# Editing a minibinder against the flagellar chaperone FliS

The target is the flagellar secretion chaperone FliS from Borreliaceae.

Target sequence: MIAKENIYKQTQINTSNPLSILIMLYDKAIQDLKVAKELIQDGNWQNGIKANEKIFHAQEIITELMSTLNFEQGGNISTNLLSIYSFLNKELENVLLKKEIHKIDNVIKQLQILNLAWKKLGKKENNITHNKLGINIVS

Starting minibinder: DLPAKFKEYADLMEEMVALEEEGTEEALKEAKKVKKKMKKLEKKFEKSLKEDLGEQAEQAEEEYGDFSAFLKIQ

Predicted complex (target, then binder):
């Protein structure tokens, strides 16, 4: 029972599309930051603590994104993304330490721009796979 | 280059916030101009990023049979 369930979960992880996992991490970080903004705007001290927890979790996700980079096969794209992720984490650090709340919006927007690019890349990947199998996608 | 575009966007947002905090009619008009620049940069960045990522992914597919080979996701 337990061993069978663990094999099932491991199989699902191994068959997950890496790009879909990346997009889910972006979505999660963006959602955490949007929740943090709402909590800060509500203004009570308990929500301030929860907002900091959400910002901290978003930083952890961005750090995980740094660990996903393949510098051997990614070339300049991986180096560029590392620089961007480092900058975004620094921006969020300034929210936590210096209360520069507007930087949350900057991080959200830049993550959204990157996430859109990943989603468009996923559509292009599907087209390439279908062409290799001799199957064309119309429209 | 890609990090420079992200830094430029962040710099424009800092300028917009500073102008909005100043709050004069002239500053608010300038803030609107900065917002327009930010929107134009967003579109250019989205197009450039899609093209750059798409080229790298196509190369990875051709060389390694893996469209996502330039990513290291477990």
């Amino acid at each position: 029972m337990i061993a069978k369930e663990n094999i099932y979960k491991q199989t699902q992880i191994n068959t997950s599309n890496p790009l879909s996992i990346l997009i889910m991490l972006y979505d999660k970080a963006i959602q955490d930051l949007k929740v943090a903004k709402e909590l800060i705007q509500d203004g009570n001290w308990q929500n301030g603590i929860k907002a900091n927890e959400k910002i901290f979790h978003a930083q952890e996700i961005i750090t995980e994104l740094m660990s996903t980079l393949n510098f051997e096969q990614g070339g300049n794209i991986s180096t560029n993304l590392l620089s961007i992720y480092s900058f975004l984490n620094k921006e969020l650090e300034n929210v936590l330490l210096k209360k520069e709340i507007h930087k949350i919006d900057n991080v959200i927007k830049q993550l959204q721009i990157l996430n859109l690019a990943w989603k468009k890349l996923g559509k292009k990947e599907n087209n390439i796979t279908h062409n290799k199998l001799g199957i064309n996608i119309v429209s | 280059d890609l990090p420079a575009k992200f830094k430029e966007y962040a710099d424009l947002m800092e300028e917009m916030v500073a102008l909005e905090e100043e709050g004069t009619e002239e500053a608010l008009k300038e803030a609107k101009k900065v917002k327009k620049k930010m929107k134009k940069l967003e579109k250019k960045f989205e197009k450039s990023l899609k093209e750059d990522l798409g080229e790298q992914a196509e190369q990875a597919e051709e060389e390694y049979g893996d469209f996502s080979a330039f990513l290291k996701i477990q």

Every structure and binding effect described here is a computed prediction, and none has been measured.

## The second helix and the tail

The first design makes the edit K50E in the binder's second helix, where the lysine only grazes target K120. It ranks higher than the start. The glutamate rests against K120 and forms a salt bridge, so the gain probably comes from replacing a like charge with an opposite one. This design becomes the baseline, the best so far and the one that further edits build on.

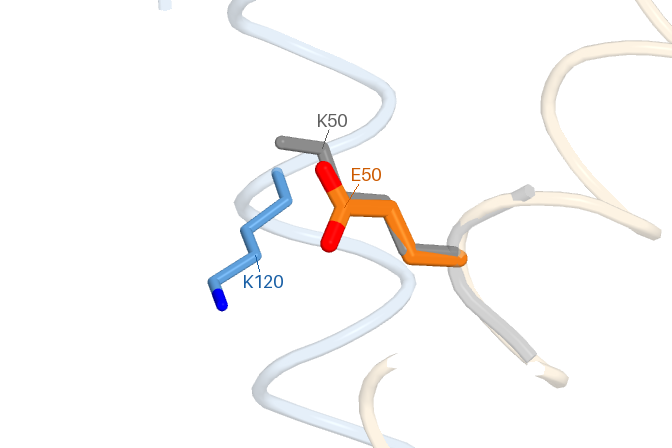
K50E beside target K120, with the old side chain in gray, the new one in orange and the target in blue. The close-ups each come from a single predicted structure, whose polar contacts are dashed; the discussion ignores those that don't recur across predictions.

Next door, L49I changes a leucine that lies against target I113, L114 and A117. Predicted binding stays about the same. Isoleucine loses I113 but keeps L114 and A117, which seems to be enough. The baseline retains leucine.

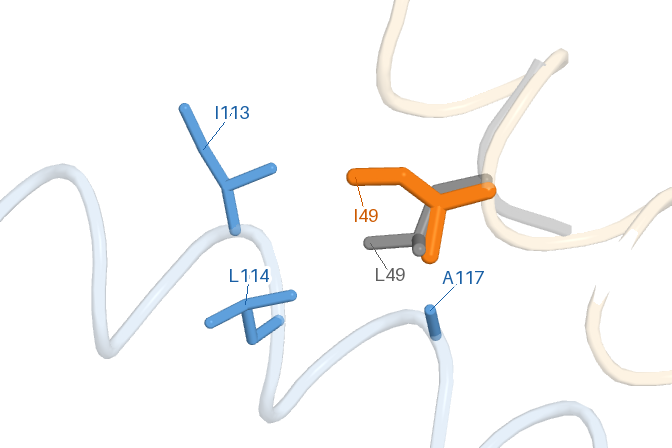
L49I with target I113, L114 and A117.

L49F offers an aromatic ring to the same hydrophobic patch. The ranking hardly moves, and the edit is set aside. Phenylalanine gives up target I113 and reaches L81 and W118, but the wider reach brings no computed advantage.

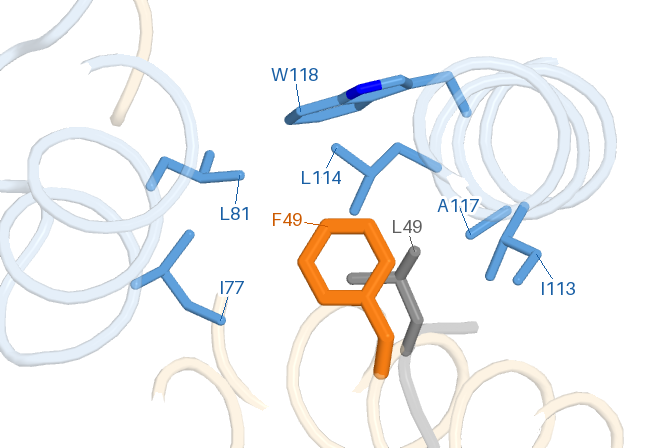
L49F among target I77, L81, I113, L114, A117 and W118.

In the binder's tail, the loop after the second helix, F67Y adds a hydroxyl to a ring touching target L121, K124, E125 and I128. The modelled interaction gets weaker. Tyrosine keeps only I128, and binder A57 also loses contact with target L121. The ring may have to move to accommodate its polar tip, so F67 stays.

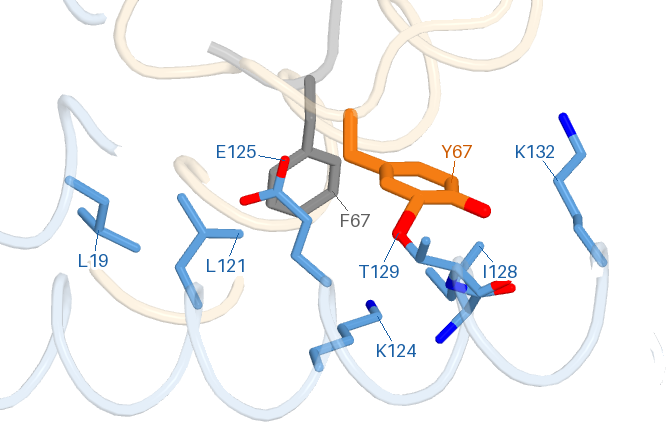
F67Y near target L121, K124, E125 and I128.

E42R reverses a charge on the second helix, where the glutamate touches target I113 and forms a salt bridge with K109. This edit is computed to be strongly unfavorable and is dropped. No reliable bound arrangement emerges, leaving no new contacts to inspect. Repulsion from K109 is a plausible cause, as is arginine's bulk.

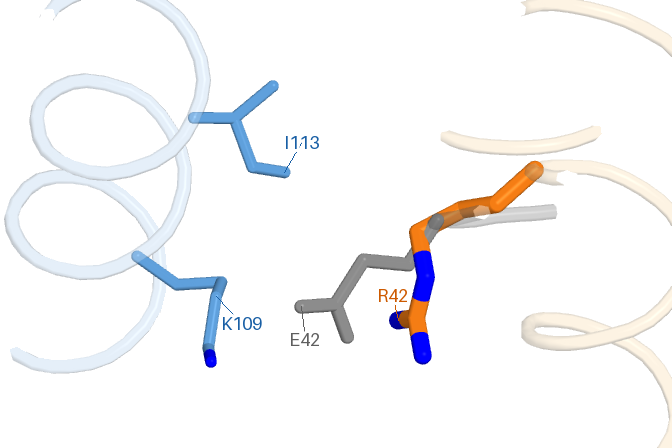
E42R laid onto the baseline's pose, beside target K109 and I113.

One helical turn along, F45M replaces a phenylalanine that leans on target I113. The design ranks far higher and becomes the baseline. Methionine touches the same residue, while binder F67 loses contact with target K124, so the contacts do not explain the gain. Perhaps a flexible chain fits against the branched I113 more comfortably than a rigid ring.

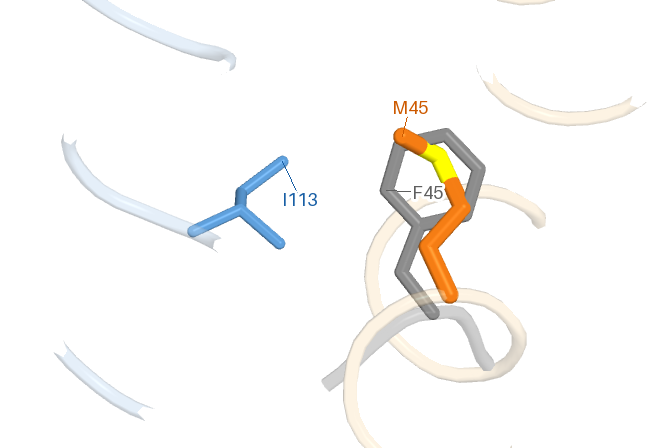
F45M against target I113.

## Around target I84, H102 and K109

Near the start of the binder's first helix, L2F enlarges a side chain that meets target I84. The edit is expected to make little difference. The ring adds target I77, N80 and L81, but neighboring binder P3 loses target S83 and I84. These changes may offset each other, and L2 is retained.

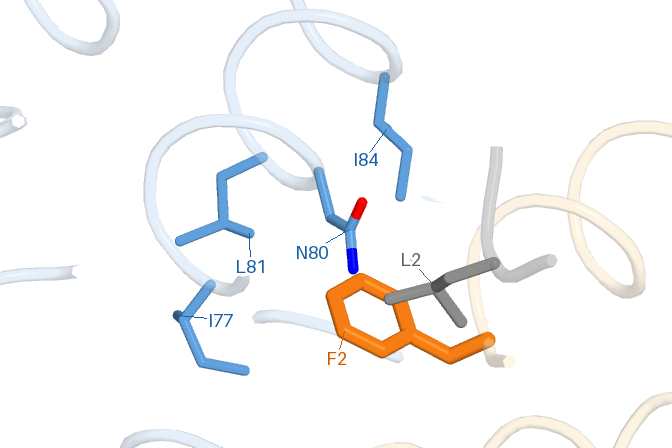
L2F with target I77, N80, L81 and I84.

E42S puts a small, neutral residue in place of the glutamate that pairs with target K109 and touches I113. It ranks about level with the baseline and is not adopted. Serine has no salt bridge and only brushes I113. The bridge therefore looks dispensable, which suggests that arginine's penalty comes from the charge or size it introduces.

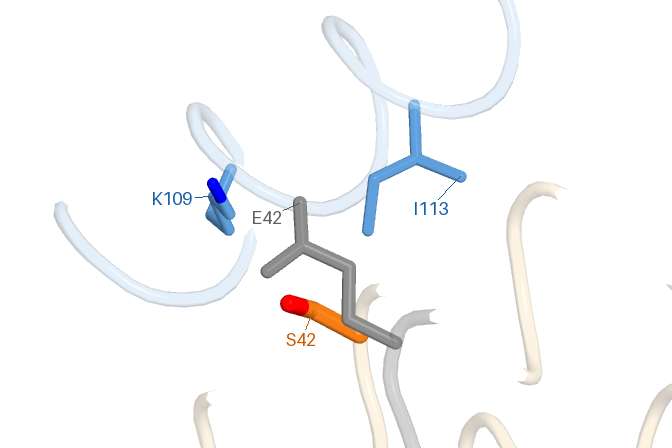
E42S beside target K109 and I113.

On the first helix, F6Y alters a ring nestled against target I84, Q110 and L114, with a backbone hydrogen bond to Q110. The edit is predicted to weaken binding. Tyrosine preserves all those contacts, although the distant salt bridge from binder E58 to target K124 disappears. One possible cost is placing a hydroxyl in largely nonpolar surroundings. The baseline keeps F6.

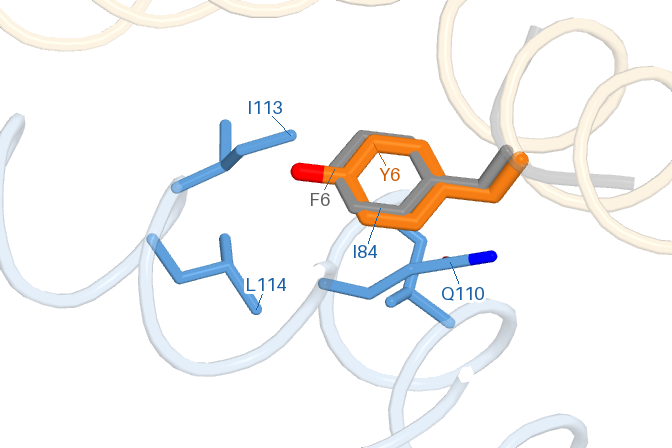
F6Y among target I84, Q110, I113 and L114.

Farther along that helix, V17I adds a carbon to a valine resting on target H102. The modelled interaction is essentially unchanged. Isoleucine meets the same histidine and finds no other partner, so the extra bulk appears to offer little. Valine stays.

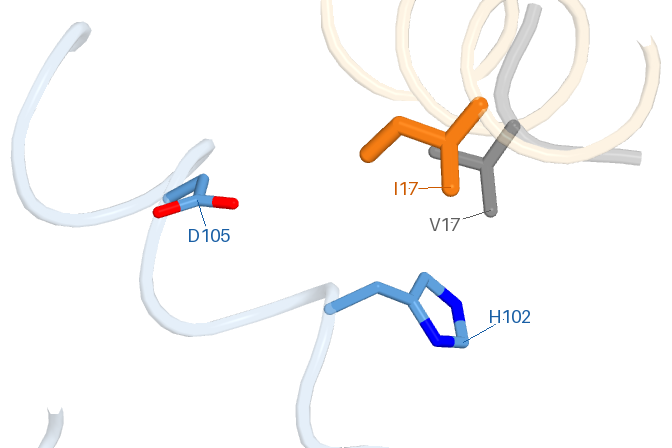
V17I near target H102 and D105.

## The tail and the hydrophobic contacts

S68Y places a large aromatic residue in the tail, where serine touches only target P18. This is computed to be favorable. Tyrosine keeps P18, extends to target L19, L121 and E125, and hydrogen bonds to E125; binder F67 also regains target K124. The site seems to suit both parts of tyrosine, with nonpolar surface for the ring and an acceptor for the hydroxyl. S68Y joins K50E and F45M in the baseline.

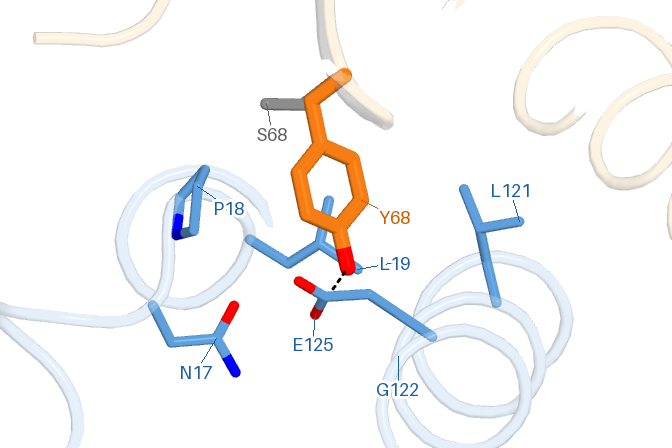
S68Y with target residues including P18, L19, L121 and E125.

F70Q substitutes a polar amide for a tail ring that lies against target W118 and L121, at a position whose backbone hydrogen bonds to that of target N70. The design ranks far lower and is discarded. Glutamine makes no lasting contact, the binder shifts on the target, and binder E58 loses its salt bridge to target K124. The phenylalanine probably serves as a hydrophobic anchor that helps position the whole binder.

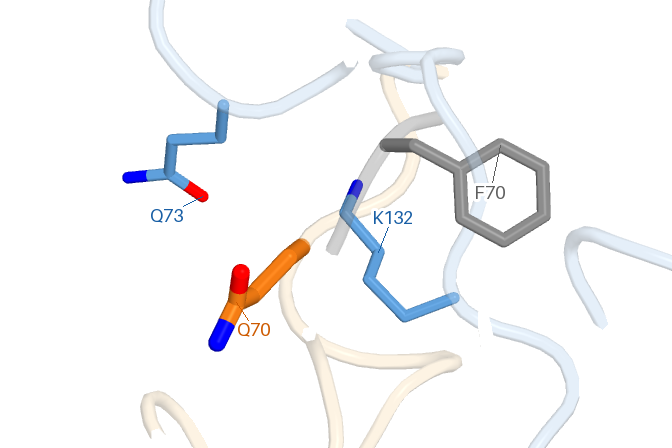
F70Q with the old binder laid onto the new pose, near target Q73 and K132.

F6Y now comes up on the updated baseline, where the phenylalanine still meets target I84, Q110 and L114. Again the edit is expected to hurt, and it is left out. This time tyrosine loses L114 while keeping I84 and Q110. The same outcome on both backgrounds supports the idea that the site prefers a ring without a hydroxyl.

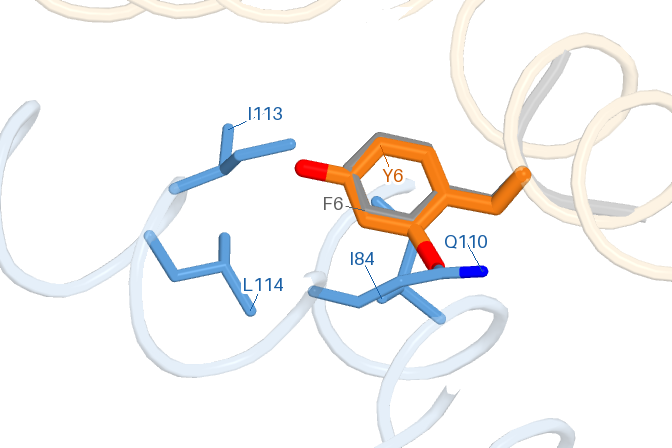
F6Y on the updated baseline, with target I84, Q110, I113 and L114.

Back in the tail, L71D exchanges a leucine touching target L22 and W118 for a short, acidic residue. Predicted binding weakens. Aspartate leaves both partners and only skims target P18 and N70. A carboxylate is costly to pull out of water and is probably a poor cover for this greasy surface, so L71 remains.

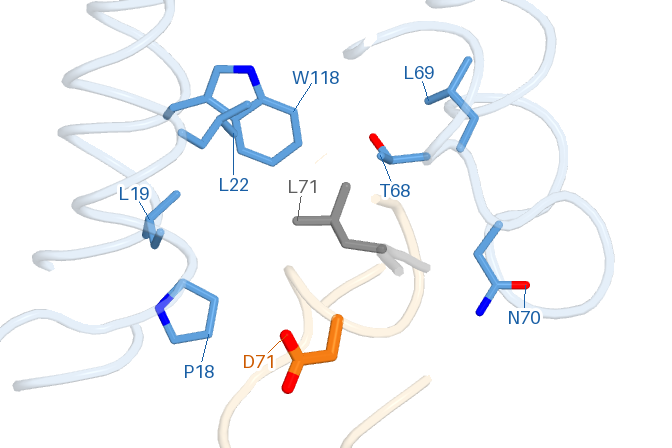
L71D near target P18, L22, N70 and W118.

## Along the two helices

A18E introduces a charge on the first helix, at an alanine with no consistent target contact. The computed effect is neutral. Glutamate finds no steady partner either, presumably because the position lies outside the interface, and the baseline is unchanged.

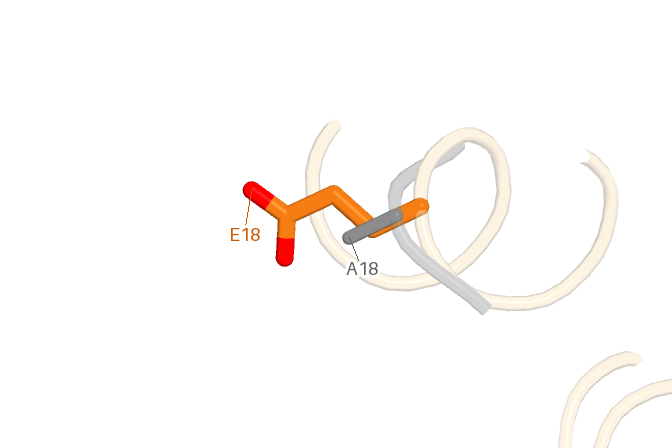
A18E, with no target residue close enough to be drawn.

L49V shortens the second-helix leucine that meets target I113, L114 and A117. The design ranks alongside the baseline and is not carried forward. Valine keeps L114 and A117, just as isoleucine and phenylalanine do. Covering that pair with a hydrophobic group may be all this position needs.

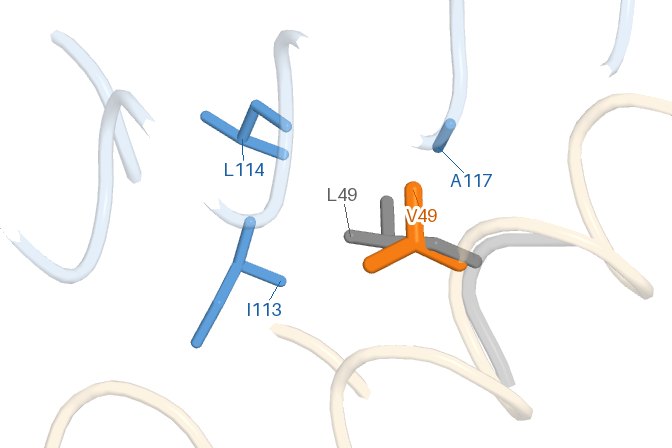
L49V with target I113, L114 and A117.

On the first helix, E14D trims a glutamate that lies against target H102, hydrogen bonds to it and forms a salt bridge with K103. Modelled binding holds steady. Aspartate loses the snug contact with H102 but keeps both polar interactions, so the shorter reach appears sufficient. E14 stays in place.

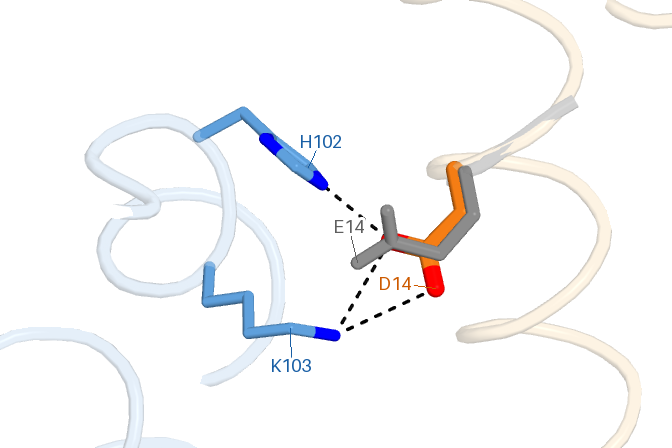
E14D beside target H102 and K103.

E14H instead removes the negative charge facing target H102 and K103. This is expected neither to help nor to hurt, and glutamate is again retained. Histidine touches and hydrogen bonds to H102 without bridging to K103. All three residues share the hydrogen bond, which may matter more here than the charge.

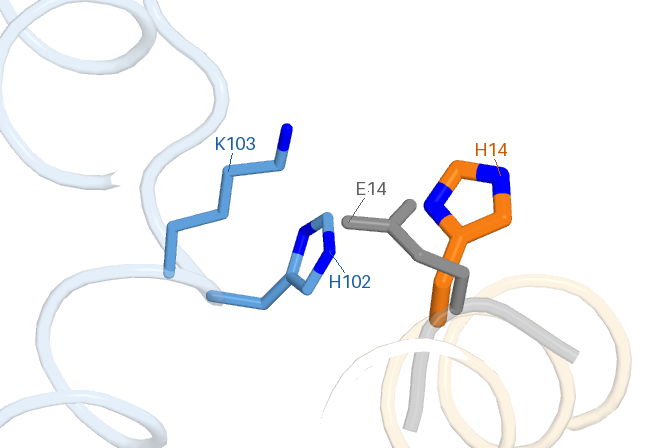
E14H beside target H102 and K103.

A57I enlarges a second-helix alanine that only just reaches target L121. The design ranks lower, so alanine is kept. Isoleucine does settle against L121, but binder F67 and Y68 both lose that residue, and binder L71 loses target W118. The larger side chain likely wins its contact by crowding out the tail.

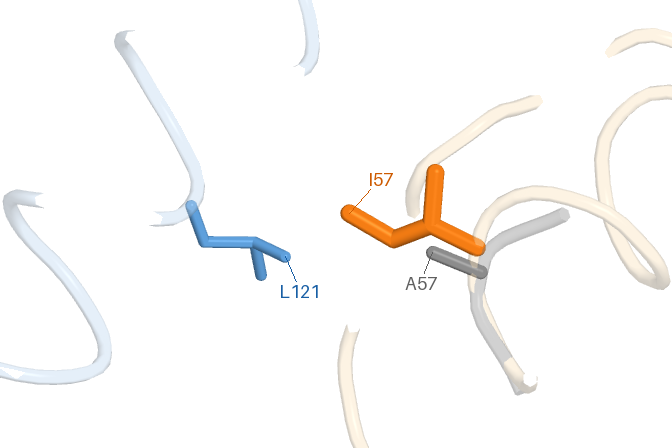
A57I against target L121.

## The whole interface

The best design overall is K50E/F45M/S68Y. It ranks far higher than the start, and its interface is predicted with confidence.

Final sequence: DLPAKFKEYADLMEEMVALEEEGTEEALKEAKKVKKKMKKLEKKMEKSLEEDLGEQAEQAEEEYGDFYAFLKIQ

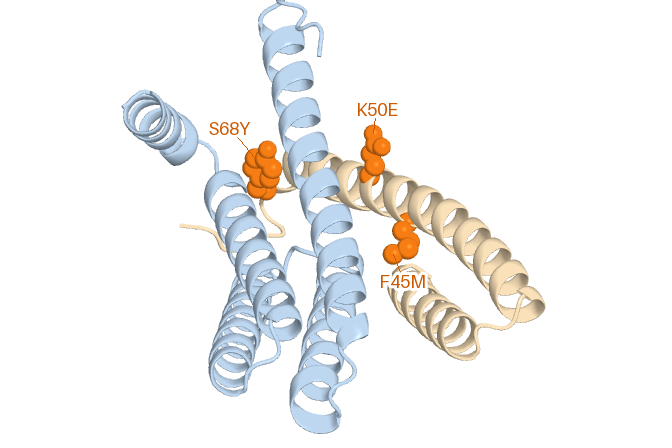
The final complex, with FliS in pale blue, the binder in pale orange and the K50E/F45M/S68Y side chains as orange spheres.

The predictions favor a binder whose tail covers the hydrophobic surface around target L22, W118, L121 and I128. That means phenylalanine at binder positions 67 and 70 and leucine at 71, with the largest tail penalty seen when 70 becomes glutamine. Tyrosine suits position 68, where it can hydrogen bond to target E125, but it is disfavored at 67 and at position 6, where plain phenylalanine meets target I84 and L114.

On the second helix, the predictions prefer methionine to phenylalanine at position 45, against target I113, and glutamate to lysine at 50, opposite target K120. Binder position 49 accepts hydrophobic side chains of several sizes, and positions 2, 14, 17 and 18 tolerate the edits tried. Position 42 can do without its salt bridge. The changes to avoid are arginine at 42 beside target K109, polar replacements for the tail's hydrophobic anchors, and extra bulk at 57, where a small residue appears to leave the tail room to reach FliS.